# Fitting a minibinder to a head tail connector protein

One leucine on a helix of the target, a head tail connector protein, lay where the first and fifth helices of a 90-residue minibinder came together.

Target sequence: MNNILNTLVELLPDVSEKVLQYYILQATNYFLTTTNLTAVPPNAYTVIINMVLEDVNIRGYEGLQNTNLSGVAYAFNANYSPKILNQIGQFRAITW

Starting binder: SDDATQALQKLLRVIMYLSDEQREAFVEVFGDNFEEAFDVMIEDLEESEDGSEEERELKQALTEAKDAVKDNPKLPEQILSILKLVFGDD

Predicted starting complex, target first:
């Protein structure tokens, strides 16, 4: 189920589904790498949504809809607000 | 972690290039054998008559991603979970 995608389509109707998928991929990659989890737990779906909303607000979307996204994915750098970084951090797995 | 991040970024680069049908096929094979999923996609790009510079760059990115995933045993499950979350039906 694409509950995250469906929610973002409703919140950002002007952003194409393809660009939203791009941002979800990037946000999910950042979340899992940062938390050291292997899967996004359902109670973190809202964190992913907030990450995408912030990414769209900061980086925009119109240029992405007109270009090949494969090159953009390579260059993506996340710089999330302290509030979002704290939310991500609450899911961090402890590794020794 | 840098290796995991680089491998995922390279895969994301290719995933955004694929059609919906190609992505579904990739996810299905990846769950069984991630090396086969990469190999099938690389072969599909090699069979393209267009041979564009973009397709050559995507083929190289896929090869580099495959090698990185082979070197990091946690990545197969992580990648599968990302792909299912973004593109999977439930």
């Amino acid at each position: 189920m694409n509950n995250i995608l469906n929610t973002l389509v409703e919140l950002l109707p002007d952003v194409s589904e393809k660009v939203l998928q791009y941002y979800i991929l990037q946000a999910t990659n950042y979340f899992l790498t940062t938390t050291n989890l292997t899967a996004v737990p359902p109670n973190a779906y809202t964190v992913i949504i907030n990450m995408v909303l912030e990414d769209v607000n900061i980086r925009g979307y119109e240029g992405l809809q007109n270009t090949n996204l494969s090159g953009v994915a390579y260059a993506f750098n996340a710089n999330y607000s302290p509030k979002i970084l704290n939310q991500i951090g609450q899911f961090r797995a402890i590794t020794w | 972690s840098d290796d995991a991040t680089q491998a995922l970024q390279k895969l994301l680069r290719v995933i955004m290039y694929l059609s919906d049908e190609q992505r579904e096929a990739f996810v299905e094979v990846f769950g069984d054998n991630f090396e086969e999923a990469f190999d099938v996609m690389i072969e599909d790009l090699e069979e393209s008559e267009d041979g564009s510079e973009e397709e050559r760059e995507l083929k190289q990115a896929l090869t580099e991603a495959k090698d990185a995933v082979k070197d990091n045993p946690k990545l197969p499950e992580q990648i599968l979970s990302i792909l299912k979350l973004v593109f999977g039906d439930d």

That leucine was target L25. Each mutant below was built on the best design so far, called the baseline, and compared with it. Every structure was a computed model of the complex, and every outcome a prediction rather than a measurement.

## 1. L12->V and S81->Q

Binder L12, in helix 1, rested against target L25 and Q26. Binder S81, in helix 5, touched target A39 and hydrogen-bonded to the T38 backbone.

Predicted binding hardly changed, so the baseline stayed. V12 kept L25 but lost Q26, while Q81 kept A39 without the hydrogen bond. New bonds from binder Q9 and R13 to target Q26 and S70 may have compensated.

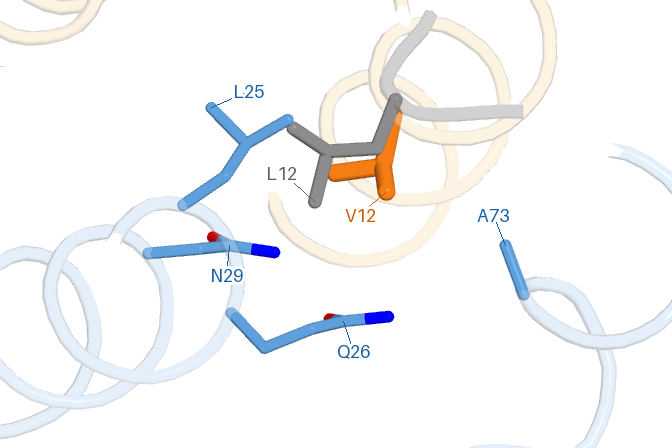
L12->V, with the old side chain gray, the new one orange, and target L25, Q26 and N29 blue. In every panel, a dashed line is a polar contact in that particular model; a bond that most other predictions lack is treated as absent in the text.

## 2. L8->I and Q78->R

In helix 1, binder L8 touched target N29; in helix 5, Q78 lay against target L32.

The calculation favored this mutant, which became the baseline. I8 still met N29, while R78 retained L32 and added hydrogen bonds to target N36 and the L37 backbone. Arginine's long reach and hydrogen-bond donors plausibly suited this loop, although neither mutation was tested alone.

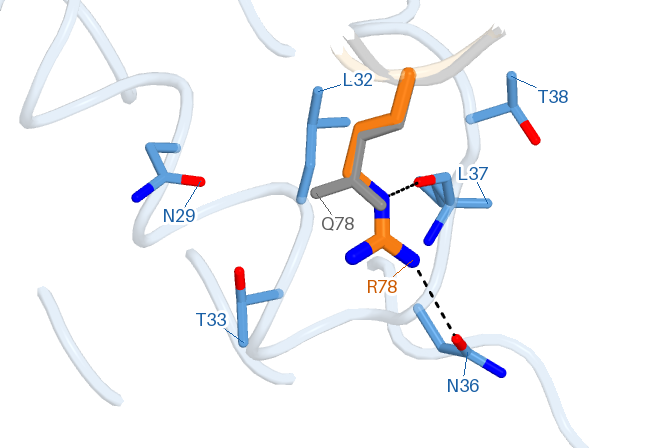
Q78->R beside target L32, N36 and L37.

## 3. E54->A and F87->L

Binder E54, in helix 4, hydrogen-bonded to target N68, and F87, ending helix 5, covered target Q21 and L25.

The pair was predicted to diminish binding sharply and was discarded. No reliable binding arrangement emerged, so contacts could not explain the result or separate the mutations.

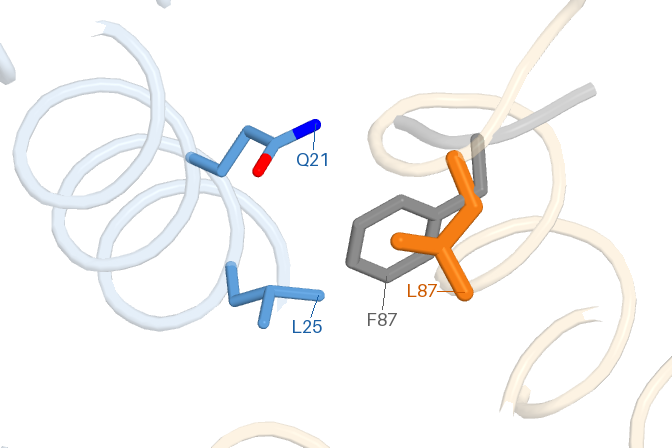
F87->L with target Q21 and L25.

## 4. L18->Y and D90->E

These binder loop residues were peripheral: L18 grazed target K18, and D90 grazed target M1.

The mutations were expected neither to help nor to hurt, and were not kept. Y18 found no stable partner, and E90 only brushed target M1 and N2, suggesting that neither position contributed much.

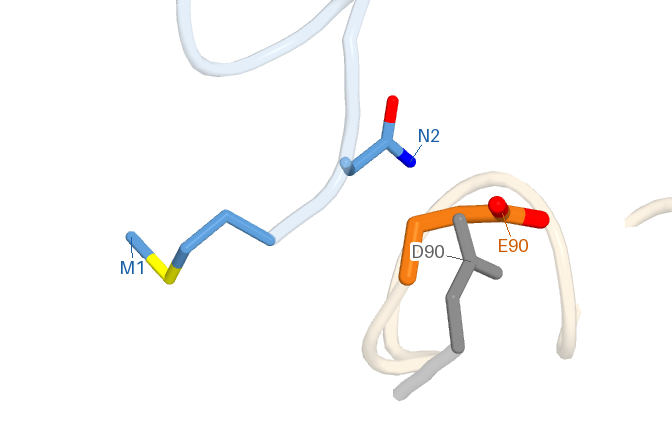
D90->E near target M1 and N2.

## 5. L18->V and L85->Q

Binder L18 skimmed target K18. Binder L85, in helix 5, nestled among target I4, V40 and Y45, with its backbone bonded to N2.

The calculation strongly disfavored the mutant, leaving the baseline unchanged. V18 made no lasting contact. Q85 met target M1, A39 and V40 and bonded to the V40 backbone, but left I4 and Y45. Since position 18 had tolerated tyrosine, the likelier cause was putting a polar amide at a hydrophobic patch.

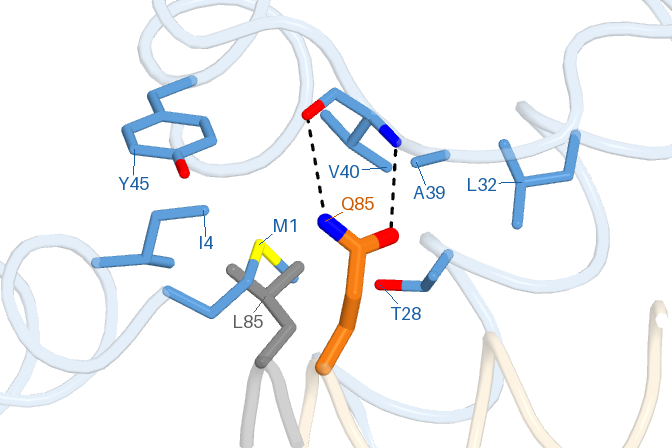
L85->Q among target I4, A39, V40 and Y45.

## 6. L12->E, E54->T and F87->Y

Binder L12 contacted target L25 and N29, E54 bonded to target N68, and F87 leaned on target Q21 and L25.

This combination was expected to hurt and was dropped. E12 retained only L25, T54 lost steady contact, and Y87 kept phenylalanine's partners. Binder R78 also lost its bonds to the target loop. A carboxylate against hydrophobic L25 was a plausible cost, though not an isolated one.

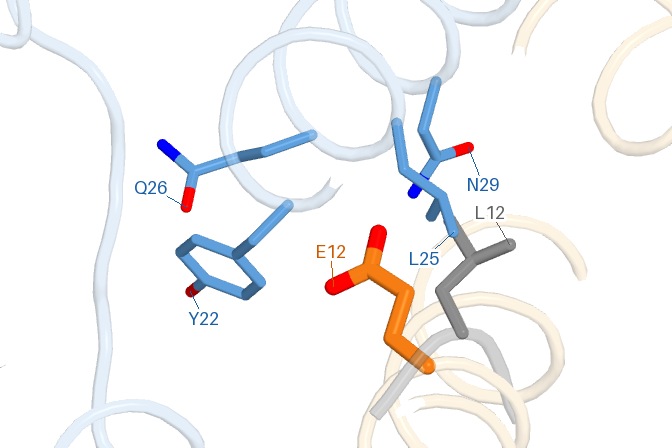
L12->E beside target Y22, L25 and N29.

## 7. K74->I and S81->A

Along helix 5, binder K74 just reached target N36, while S81 bonded to the target T38 backbone and touched A39.

The calculation showed no real preference, and the baseline held. I74 settled against T38, and A81 kept A39. The serine's hydrogen bond appeared dispensable, or was offset by the new packing.

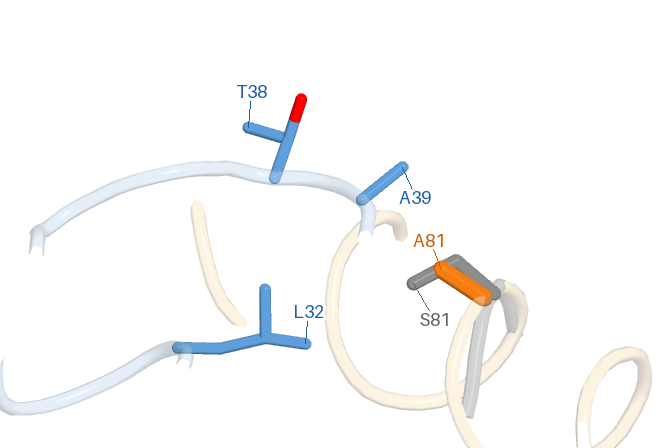
S81->A with target L32, T38 and A39.

## 8. R23->V, E54->D and E57->R

Binder R23, in helix 2, sat near the similarly positive target K18. In helix 4, E54 bonded to target N68, and E57 had no regular partner.

Binding was predicted to stay about level, and nothing was carried forward. None of the new residues engaged the target consistently. Relief of charge repulsion may have balanced the lost N68 bond, or both may have mattered little.

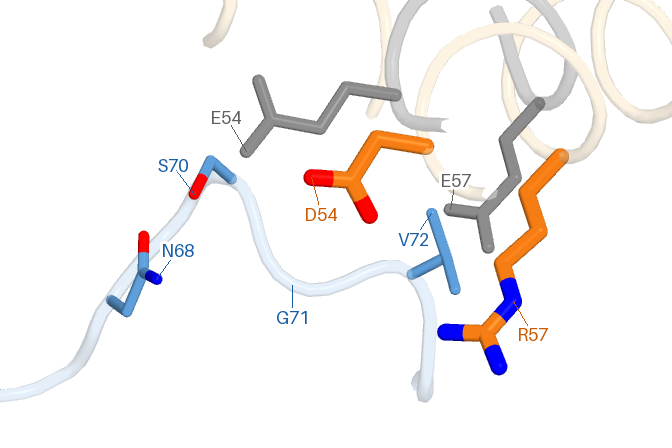
E54->D and E57->R near target N68, S70 and V72.

## 9. M16->Y and E57->Y

Binder M16, in helix 1, lay among target K18, Y22, L25 and L69, whereas E57 had no lasting contact.

Neither favored nor disfavored by the calculation, this mutant was set aside. Y16 kept K18 and Y22 but gave up L25 and L69. Binder Y57, Y17 and E54 now met target L69, so packing seemed to have been redistributed without net benefit.

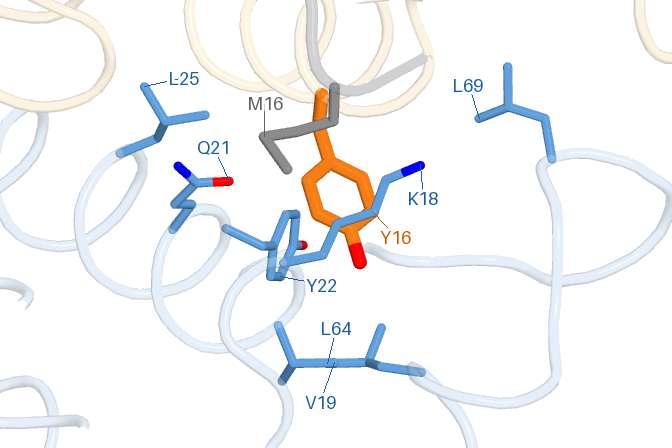
M16->Y among target K18, Y22, L25 and L69.

## 10. E54->Y, S81->L and D90->M

Binder E54 bonded to target N68, S81 engaged the target T38 backbone and A39, and D90 lightly touched target M1.

Together these mutations were expected to hurt greatly, and the baseline remained. The binder could not be placed with confidence. Extra bulk at 54 or 81 might have interfered, but there were no dependable contacts to support that idea.

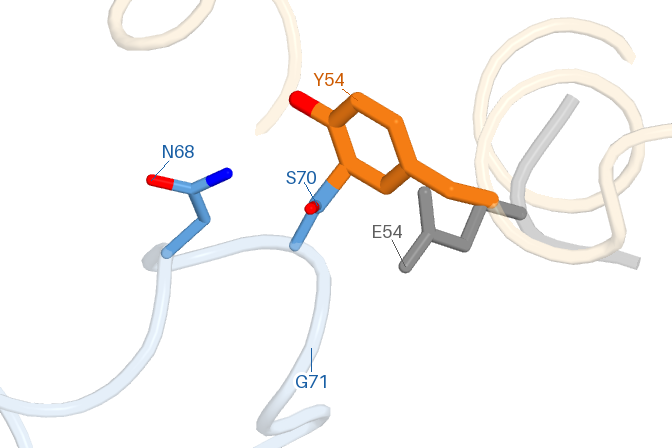
E54->Y near target N68, S70 and G71.

## 11. T5->A and M16->L

Early in helix 1, binder T5 brushed target N29 and T33. Farther along, M16 contacted target K18, Y22, L25 and L69.

The pair was predicted to boost binding and was carried forward. A5 touched target F76 and bonded through its backbone to N29. L16 fitted against target K18, Q21, Y22 and L25, with a backbone bond to K18. A small residue at 5 and a branched hydrophobic one at 16 may together have seated the helix better, even as binder E54 lost its bond to target N68.

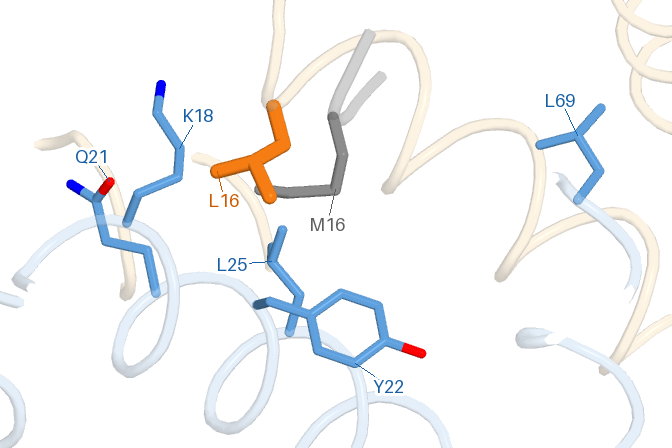
M16->L with target K18, Q21, Y22 and L25.

## 12. L16->D and D89->Y

Binder L16 occupied the patch formed by target K18, Q21, Y22 and L25. D89, in the binder's tail, had no stable partner.

The mutant was heavily disfavored by the calculation and was not retained. The binder shifted, with D16 hydrogen-bonding to target L69 and S70, while Y89 merely grazed target M1 and N2. Binder A5 and Q9 lost their bonds to target N29. Aspartate probably suited the largely hydrophobic patch poorly and found polar partners in a different arrangement.

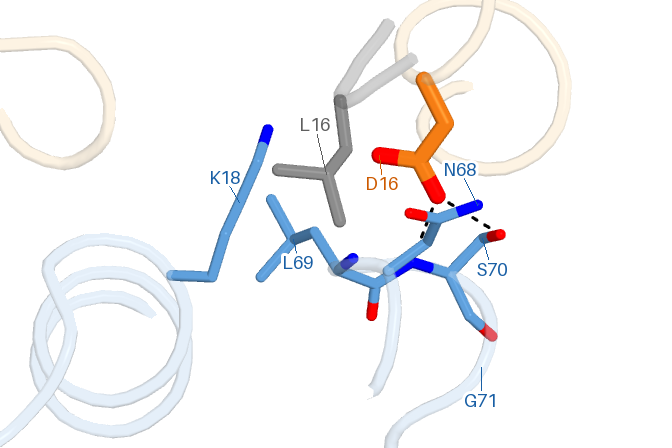
L16->D near target N68, L69 and S70, with the old binder laid onto the new pose.

## 13. Q9->L and L58->F

Binder Q9, in helix 1, touched target Q26 and F76 and bonded to N29. L58, in helix 4, scarcely reached target L69.

Expected binding was essentially unchanged, as was the baseline. L9 met target Q26 and A73, and F58 rested on L69. Added hydrophobic contact perhaps just repaid the lost hydrogen bond.

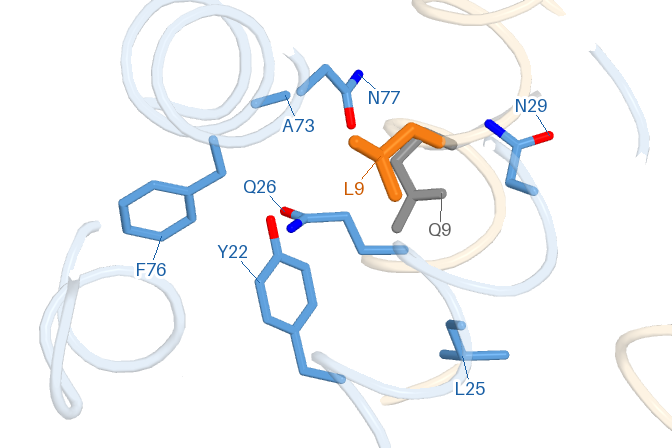
Q9->L beside target Q26, N29, A73 and F76.

## 14. I8->V and K74->N

Binder I8 now only skimmed target N29, and K74 bonded to the target N36 backbone.

The calculation rated this mutant about even with the baseline, so it was not adopted. V8 sat against N29, while N74 barely reached N36. As in mutant 7, lysine at 74 seemed unnecessary.

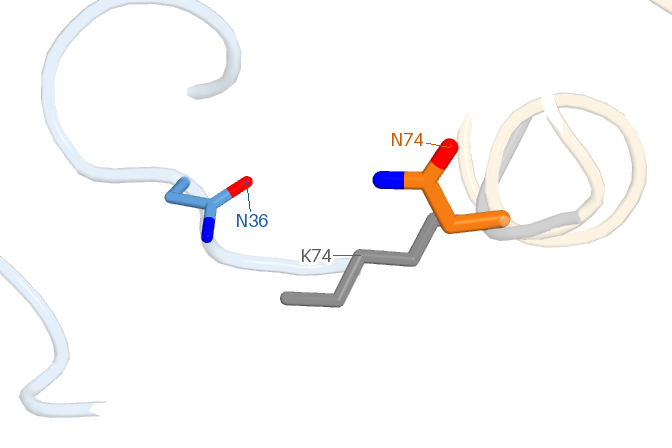
K74->N next to target N36.

## 15. L12->I, F87->Y and D90->N

Binder L12 lay against target L25 and N29, F87 against target Q21 and L25, and D90 at the edge of target M1.

These mutations were expected to help and entered the baseline. I12 kept L25, Y87 kept Q21 and L25, and N90 remained peripheral. Binder Q9 traded its bond to target N29 for bonds to Q26 and the Y74 backbone, and binder R13 bonded to the target S70 backbone. Subtle reseating of helix 1 was a possible reason, but no single mutation could be credited; Y87 had also appeared in the disfavored mutant 6.

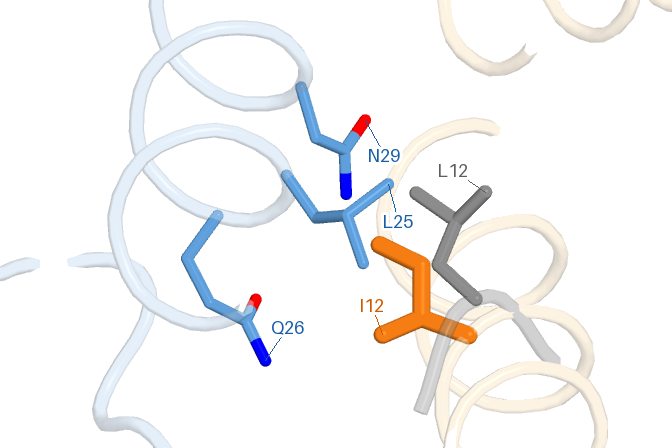
L12->I with target L25, Q26 and N29.

## 16. I8->A, I12->V and L16->V

Along one face of helix 1, binder I8 met target N29, I12 met target L25, and L16 met target Y22, L25, L69 and S70.

Shortening all three was predicted to diminish binding substantially, and the baseline stood. A8 kept N29 and V12 touched Y22 and L25, but V16 retained only Y22. Binder R13 and E54 lost bonds to target S70 and N68. Valine at 12 had been tolerated earlier, pointing toward lost reach at 16 or the combined loss of volume.

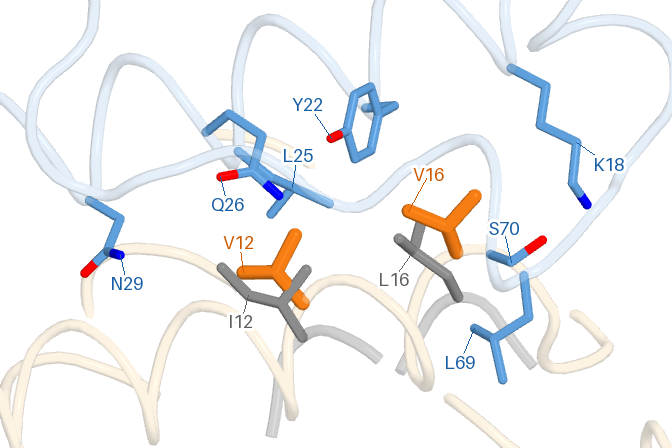
L16->V and I12->V among target Y22, L25, L69 and S70.

## The resulting design

Mutant 15 was the best overall, and the calculation strongly favored it over the start. It carried T5->A, L8->I, L12->I, M16->L, Q78->R, F87->Y and D90->N, and its interface was predicted with confidence.

Final binder: SDDAAQAIQKLIRVILYLSDEQREAFVEVFGDNFEEAFDVMIEDLEESEDGSEEERELKQALTEAKDAVKDNPKLPERILSILKLVYGDN

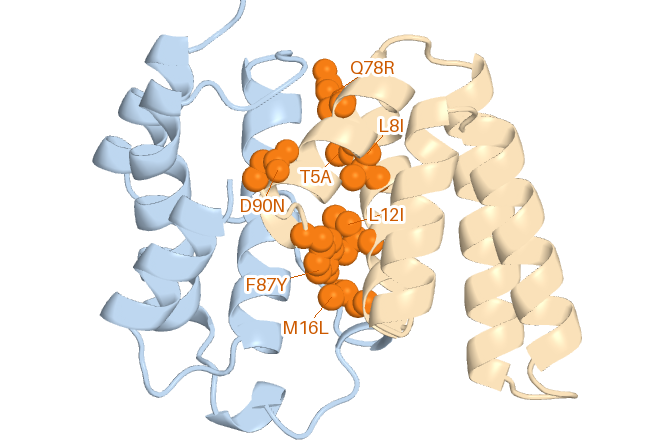
The whole final complex, with the target pale blue, the binder pale orange, and side chains that differ from the start as orange spheres.

## What this target wanted from a binder

The predictions favored hydrophobic coverage of the target helix around L25. On binder helix 1, the preferred combination was a small alanine at 5, isoleucines at 8 and 12, and leucine at 16. On helix 5, L85 occupied the target's I4, V40 and Y45 patch, and an aromatic residue at 87 covered target Q21 and L25. Binder I82 and V86 completed that face but were never varied.

Around this core, the favored design offered polar partners: binder R78 for the target loop at N36 and L37, Q9 for target Q26 and Y74, and R13 for target S70. Binder positions 57, 74 and 90 accepted varied side chains.

The predictions argued against acidic residues at binder positions 12 and 16, a polar residue at 85, and shrinking 8, 12 and 16 together. Mutants that removed the ring at 87 or enlarged both 54 and 81 also fared poorly. Because mutations always came in groups, these preferences remained inferences, but they favored preserving the hydrophobic core over trading it for new hydrogen bonds.